The target was a carrier domain-containing protein from Bacteriovoracales.

Target sequence: MSSSLDIFKRIITDTEDIFIRIPITEIAGKEKLNDDLGIDSLGKVNLFYEISDELETGDDEDVAVSWSTVDDVLRYIDENKS

Starting nanobody, numbered sequentially along the chain: QVQLVESGGGLVRTGGSLRLSCAASGSTGRILIFKWYRQAPGLQREWIATIFRKGGVRYASSVEGRFTGSRENEETVYLYLNNLEPEDTAVYYCEVIVRGGGQRYWGQGTQVTVSS

Backbone model:
Amino acid sequence: MSSSLDIFKRIITDTEDIFIRIPITEIAGKEKLNDDLGIDSLGKVNLFYEISDELETGDDEDVAVSWSTVDDVLRYIDENKS
Amino acid sequence: QVQLVESGGGLVRTGGSLRLSCAASGSTGRILIFKWYRQAPGLQREWIATIFRKGGVRYASSVEGRFTGSRENEETVYLYLNNLEPEDTAVYYCEVIVRGGGQRYWGQGTQVTVSS
Repeated sequence: MSSSLDIFKRIITDTEDIFIRIPITEIAGKEKLNDDLGIDSLGKVNLFYEISDELETGDDEDVAVSWSTVDDVLRYIDENKS
Repeated sequence: QVQLVESGGGLVRTGGSLRLSCAASGSTGRILIFKWYRQAPGLQREWIATIFRKGGVRYASSVEGRFTGSRENEETVYLYLNNLEPEDTAVYYCEVIVRGGGQRYWGQGTQVTVSS
């Protein structure tokens, strides 16, 4: 079973419309999505739907509104992976 | 641009079944997720199912066990409505989520009417 961080990194790498401004190998969890990675509100929506499709979650995109750090996203992935 | 066409609605008696279809055109490989909603007269639109790229389906509790979603291919999904009841009477809508911004597209809807 892949870690939530491995899943996150794979999705970022495989998704052509999500760009980050630091090396993916440097992502550990505390990084701010916008300020550190450059993922703005549109990027968060993109990320949400790619994650939702990968994990087959039925949540609304409003879940992603509260995401500010990579750890926030990892928590969501961890809660929904199986 | 994505265009959606829902079809398969109609008049059916209580206990009957229908198959709804949603066909998308205009996007090639950019379609990610299909969703089904319904809206009965005087009520808010209700989410009923989400169909993912790999064919998995999530259902609202109100329809789970009676409705079955399926994905034929990248552009086409079905919703099988079984054991229909008068409260299932509504316009059924398909929505598509496209990659690259979570852009959402809606169809015109298809009317389902369940009579006693």

All structures and effects described here are computed predictions, and none was measured in the laboratory.

## Round 1: R53T

Substituting R53T in CDR2 improved predicted binding. Threonine gave up arginine's salt bridge to target D53, kept the backbone hydrogen bond and packing, and added a side-chain hydrogen bond to the same aspartate. Binder K54 traded its salt bridge with target E54 for a bond to that residue's backbone. A short hydroxyl side chain may suit this close approach better than a long, flexible cation. The variant became the current lead.

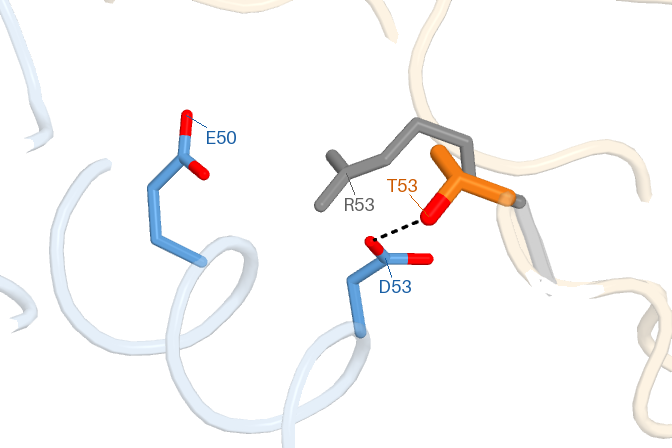
R53T beside target E50 and D53, with the old side chain in gray, the new one in orange and target residues in blue. Throughout, dashed lines are the polar contacts of just the one model drawn; only those that persist from model to model count as bonds in the text.

## Round 2: G100R

G100R in CDR3 came out behind in the prediction. Glycine had only grazed target D17 and N46, whereas arginine formed a salt bridge with target E16, lay against D17 and bonded to it through the backbone. Binder G102 also gained a backbone hydrogen bond to target N46. These gains did not explain the result, though losing glycine's flexibility may have strained the loop. The lead was retained.

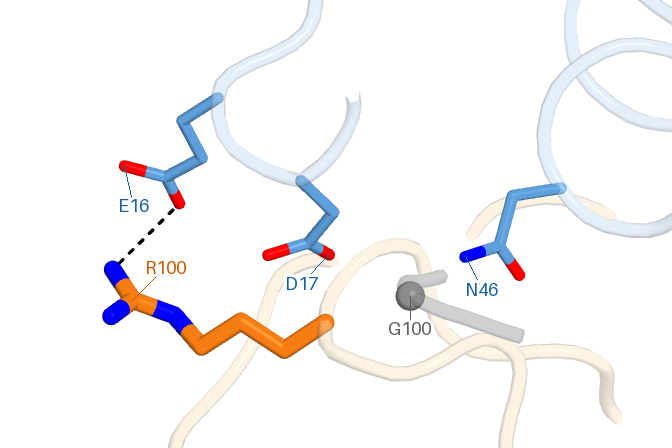
G100R with target E16, D17 and N46.

## Round 3: L32K, F52R and G55R

Together, L32K in CDR1 and F52R and G55R in CDR2 greatly reduced predicted binding, and were discarded. The variant could not be placed reliably on the target. In the lead, L32 had rested against target Y49 and D53, F52 had covered S52, D53, E56 and T57, and G55 had skimmed E56. Positive charge may not replace hydrophobic packing even on this acidic surface, but the individual effects were not separated.

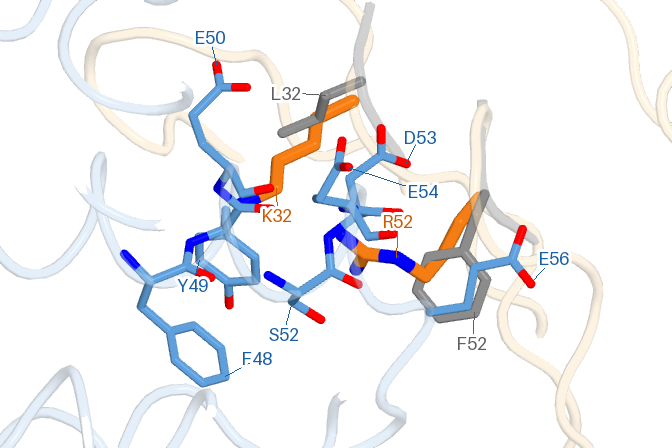
F52R and L32K overlaid on the earlier design's pose, near target Y49, E50, S52, D53 and E56.

## Round 4: R30W and F52W

R30W in CDR1 with F52W in CDR2 was predicted to be harmful. Position 30 lost its salt bridge to target D17, which tryptophan hardly reached. W52 hydrogen-bonded to the backbone of target S52 and still lay against D53, E56 and T57. CDR3 gained backbone bonds to target D17 and N46, but binder I33 and R58 lost packing against target D53 and T57, respectively. Either the missing charge pair or the larger ring could have been responsible, and neither substitution was kept.

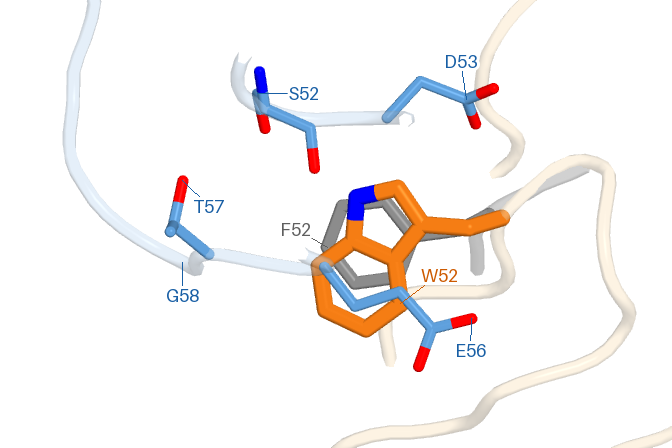
F52W with target S52, D53, E56, T57 and G58.

## Round 5: F52D, T53S and R58K

The CDR2 combination F52D, T53S and R58K fell far behind in the prediction and was dropped. No dependable binding geometry emerged. Aspartate replaced the ring that had covered target S52, D53, E56 and T57, plausibly bringing repulsion. Serine removed a methyl group beside target D53, and lysine replaced the arginine that had touched T57, so the cause remained ambiguous.

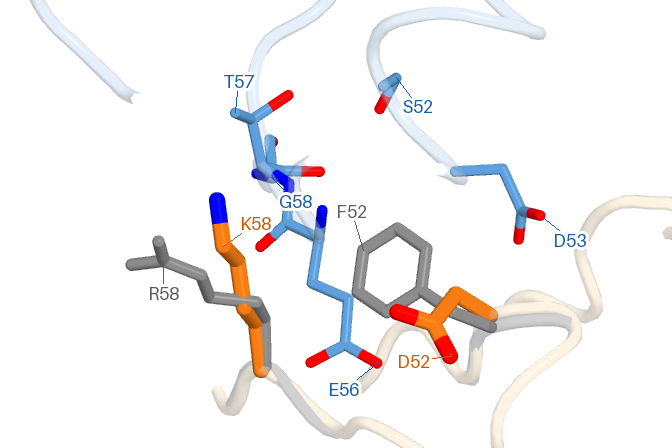
F52D and R58K overlaid on the earlier design's pose, near target S52, D53, E56, T57 and G58.

## Round 6: R30P, T53R and Q103R

Predicted binding was sharply reduced by R30P in CDR1, T53R in CDR2 and Q103R in CDR3. Proline abolished the salt bridge to target D17, and the returning arginine at 53 lacked threonine's side-chain hydrogen bond to target D53. Neither residue at 103 engaged the target consistently. Round 1 suggested that the reversion contributed, and proline may also have distorted CDR1. The lead stood.

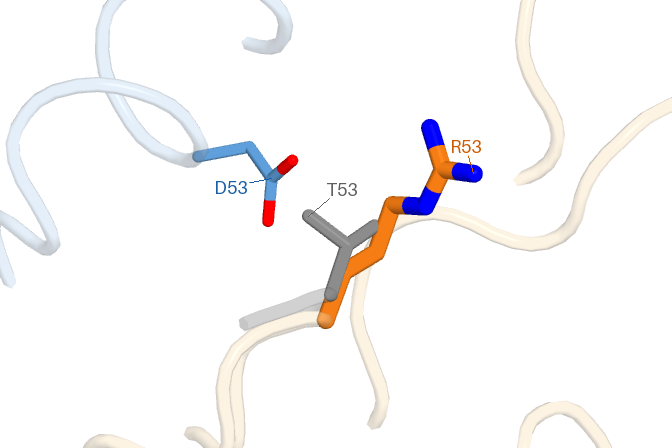
T53R with target D53.

## Round 7: L32F, G102A and R104K

L32F in CDR1, combined with G102A and R104K in CDR3, came out ahead in the prediction. Phenylalanine extended leucine's packing against target Y49 and D53 to E50. Where glycine had made only glancing contact, A102 met target V45 and formed a backbone hydrogen bond to N46. K104 preserved the salt bridge to target E61 but lost arginine's hydrogen bond to Y49, which binder I33 now touched. Fuller coverage of the target helix may explain the gain, although no substitution could be credited alone. All three entered the current lead.

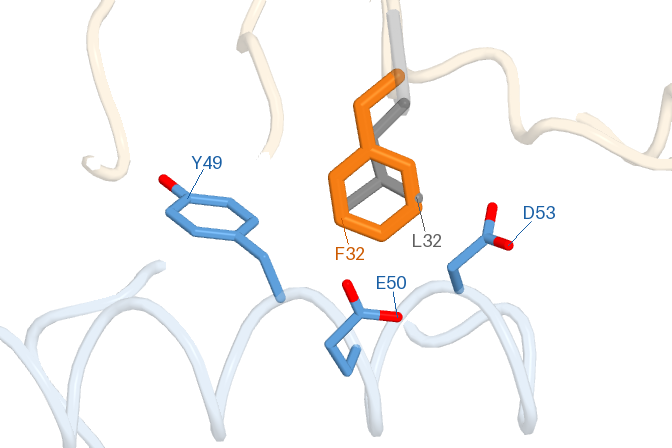
L32F with target Y49, E50 and D53.

## Round 8: R58D

R58D in CDR2 reduced predicted binding and was not adopted. Arginine had donated a hydrogen bond to the backbone of target E56. Aspartate bonded to the backbone of target G58 instead and kept the packing there. The charge reversal was probably unfavorable beside a target loop carrying E56, D59 and D60.

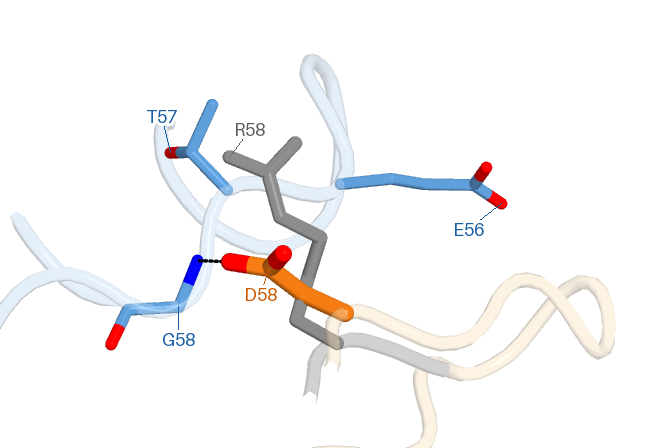
R58D with target E56, T57 and G58.

## Round 9: F32H, F52W and G100S

F32H, F52W and G100S, one in each CDR, were jointly predicted to be very harmful. H32 kept phenylalanine's packing partners and bonded to the backbone of target Y49. W52 added hydrogen bonds to target S52, and the backbone bond from position 100 moved from target N46 to D17. However, binder R30 lost its salt bridges to target E16 and D17, and binder I33 lost contact with Y49. The new polar contacts apparently did not offset the disturbance to CDR1, and the set was rejected.

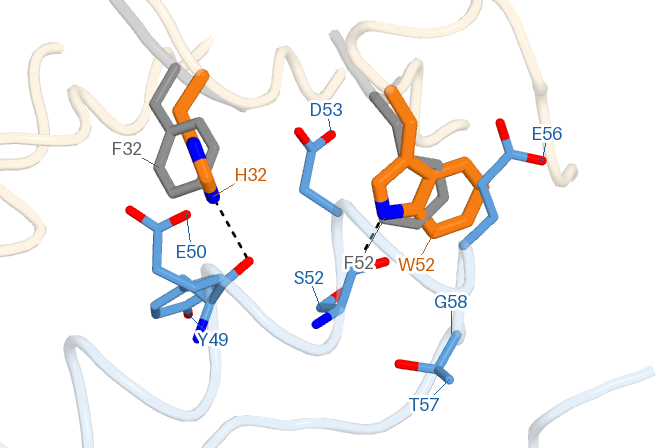
F52W and F32H with target Y49, E50, S52, D53, E56 and T57.

## Round 10: G56Y

With G56Y in CDR2, predicted binding was reduced. Tyrosine leaned against target E56 but forfeited glycine's backbone hydrogen bond to it, and binder I33 lost contact with target D53. The ring probably prevented the close approach that glycine allowed. G56 was retained.

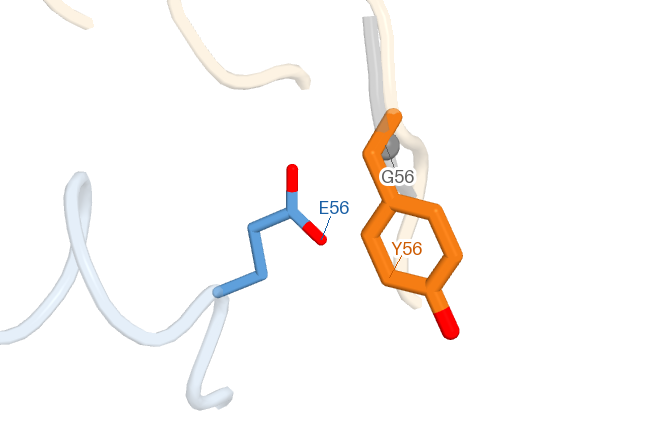
G56Y with target E56.

## Round 11: F32H and I33N

The CDR1 pair F32H and I33N came out far behind in the prediction and was set aside. H32 stayed against target Y49 and D53, but a hydrogen bond replaced the packing with E50. N33 largely withdrew from Y49 and D53, which isoleucine had covered, and binder F52 and R58 also lost some packing. Making both positions polar likely weakened a hydrophobic patch over the target helix.

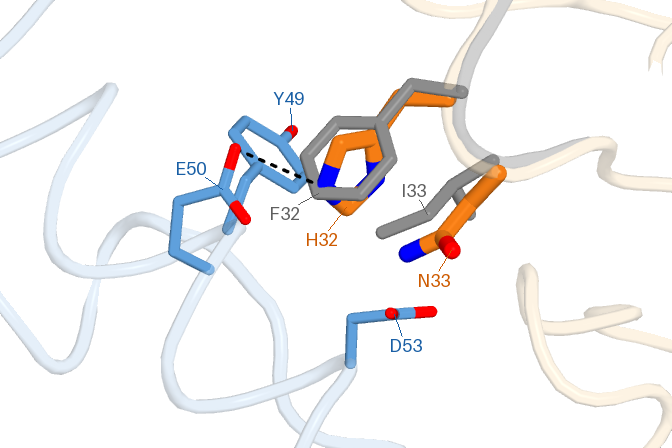
F32H and I33N with target Y49, E50 and D53.

## Round 12: F32Y

F32Y in CDR1 was predicted to be harmful. Tyrosine preserved the packing against target Y49, E50 and D53 and added a hydrogen bond to the E50 backbone. Binder G100 gained a backbone bond to target D17, while binder G56 lost its bond to target E56. Accommodating the hydroxyl may have shifted the nanobody at CDR2's expense. Phenylalanine stayed.

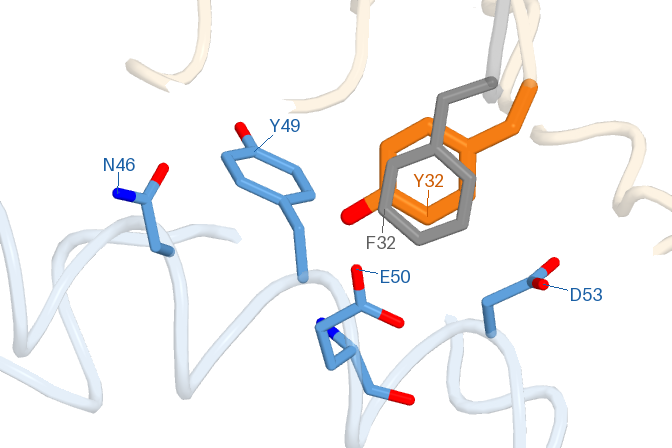
F32Y with target N46, Y49, E50 and D53.

## Round 13: I33F

A large reduction in predicted binding followed I33F in CDR1. Phenylalanine touched target Y49 and D53, as isoleucine had, and binder A102 gained contact with Y49, but the backbone bond from binder G56 to target E56 disappeared. The contacts only partly explained so large an effect; the ring may have been too bulky for the space. The lead kept I33.

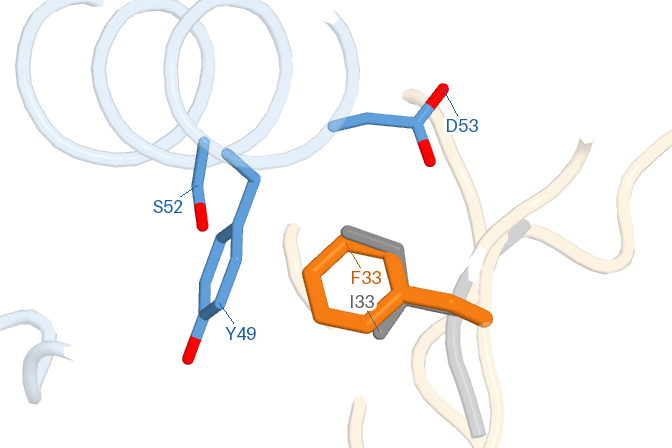
I33F with target Y49, S52 and D53.

## Round 14: I97Y and A102N

In CDR3, I97Y with A102N came out behind in the prediction. Y97 kept isoleucine's contact with target Y49, reached V45 and hydrogen-bonded to N46. N102 lay against target L42 and V45 but lost alanine's backbone bond to N46, and binder G100 switched its bond from target N46 to D17. The larger side chains may have displaced the loop's backbone, and neither was carried forward.

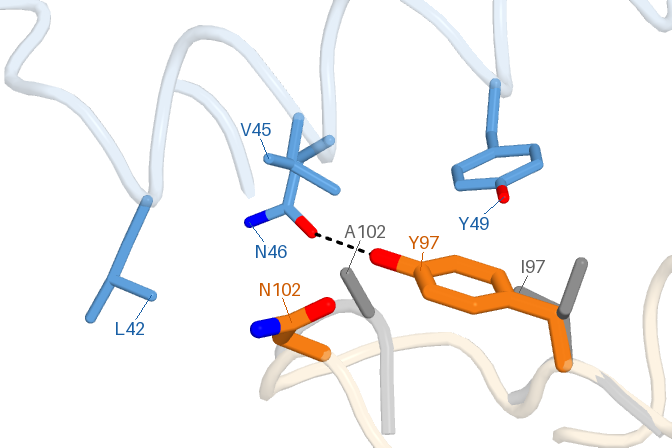
A102N and I97Y with target L42, V45, N46 and Y49.

## Round 15: F52H and V98L

F52H in CDR2 with V98L in CDR3 improved predicted binding, giving a new current lead. Histidine retained packing against target S52, D53 and E56 while forming hydrogen bonds to D53 and the T57 backbone. Neither residue at 98 made lasting target contact. Binder K104 gained packing against target Y49, and binder G100 lost its bond to target N46. A compact, polar ring plausibly suited the end of the target helix, though an indirect effect of L98 could not be excluded.

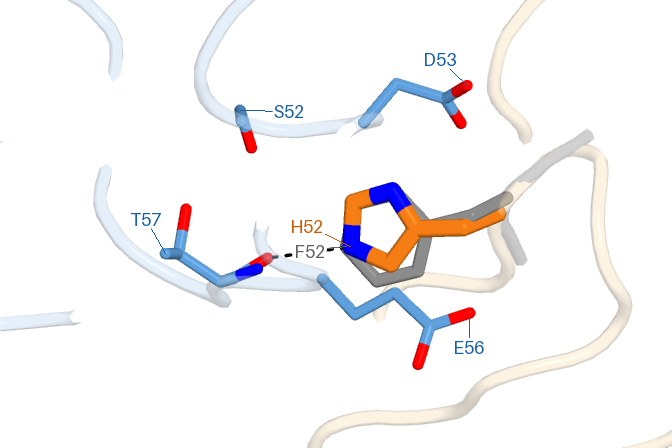
F52H with target S52, D53, E56 and T57.

## Round 16: R99T

R99T in CDR3 was predicted to be harmful and was not kept. The salt bridge to target E50 vanished, and threonine merely brushed target D17. Binder R30 also lost its salt bridge to D17, while framework K35 gained a hydrogen bond to target Y49. Reaching E50 appeared to call for a long, positively charged side chain.

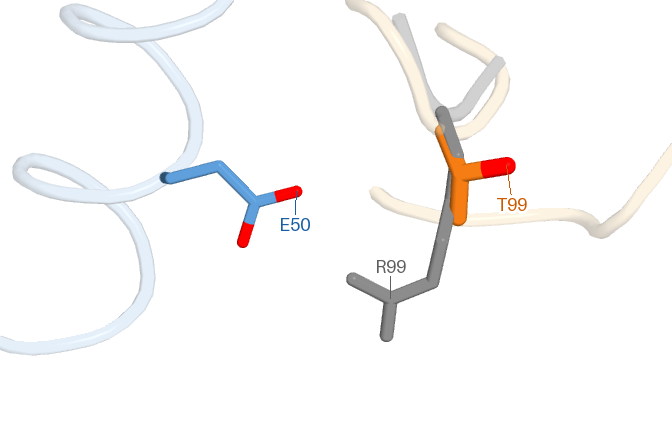
R99T with target E50.

## Round 17: R30F and I33R

R30F and I33R in CDR1 severely reduced predicted binding and were rejected. The complex could not be modelled with confidence. Phenylalanine could not reproduce the salt bridge to target D17, and arginine put a bulky charge where isoleucine had fitted against target Y49 and D53. Either change could have contributed.

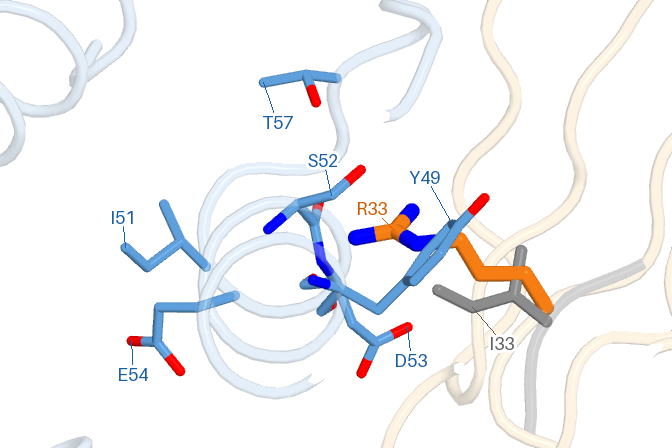
I33R overlaid on the earlier design's pose, near target Y49, S52 and D53.

## Round 18: A102S

Predicted binding was essentially unchanged by A102S in CDR3. In the current lead, alanine made only marginal contact with target L42, and serine did the same. The hydroxyl appeared harmless but found no partner, so A102 was retained.

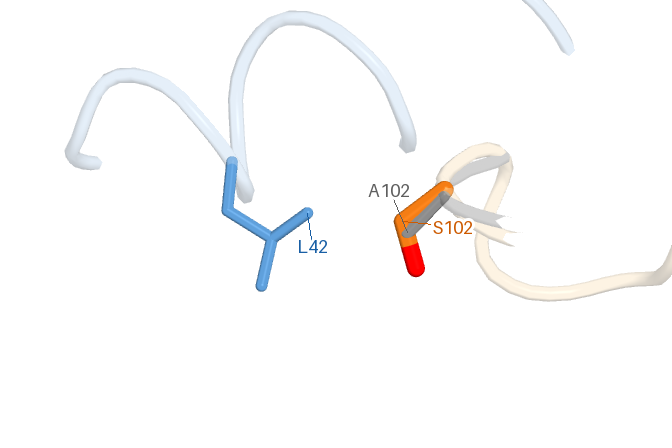
A102S with target L42.

## Final design and target preferences

The best design was that of round 15, carrying L32F, F52H, R53T, V98L, G102A and R104K. It came out far ahead of the starting nanobody in the prediction, with a confidently modelled interface.

Final sequence: QVQLVESGGGLVRTGGSLRLSCAASGSTGRIFIFKWYRQAPGLQREWIATIHTKGGVRYASSVEGRFTGSRENEETVYLYLNNLEPEDTAVYYCEVILRGGAQKYWGQGTQVTVSS

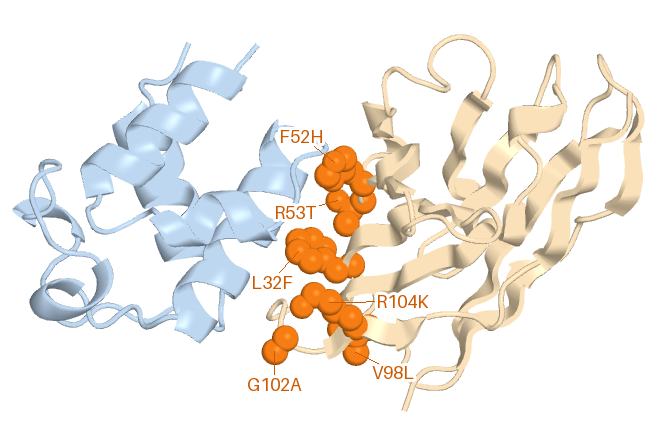
The final complex, with the target in pale blue, the binder in pale orange and side chains that differ from the start as orange spheres.

The predictions favor close-fitting hydrophobic side chains over the target helix at Y49, E50 and D53, supplied by binder F32, I33 and I97. Around target D53 and the following loop, they favor compact hydrogen-bonding residues, namely binder T53 and probably H52, with glycine at 56 letting the backbone reach target E56. Positive charge is favored at the edges, with binder R99 paired to target E50 and R58 beside the acidic loop. The pairings of binder R30 with target D17 and binder K104 with target E61 also appear worth preserving, although neither position was varied alone.

The predictions disfavor aromatic bulk at binder positions 33 and 56, tyrosine at 32, arginine at 53 or 100, and negative charge at 58. Combinations placing polar or charged residues at 32 or 33, or arginine, aspartate or tryptophan at 52, also fared poorly. On this acidic target, an added cation or hydrogen bond is not enough in itself: the favored designs fit the helix closely and preserve the backbone contacts of CDR2.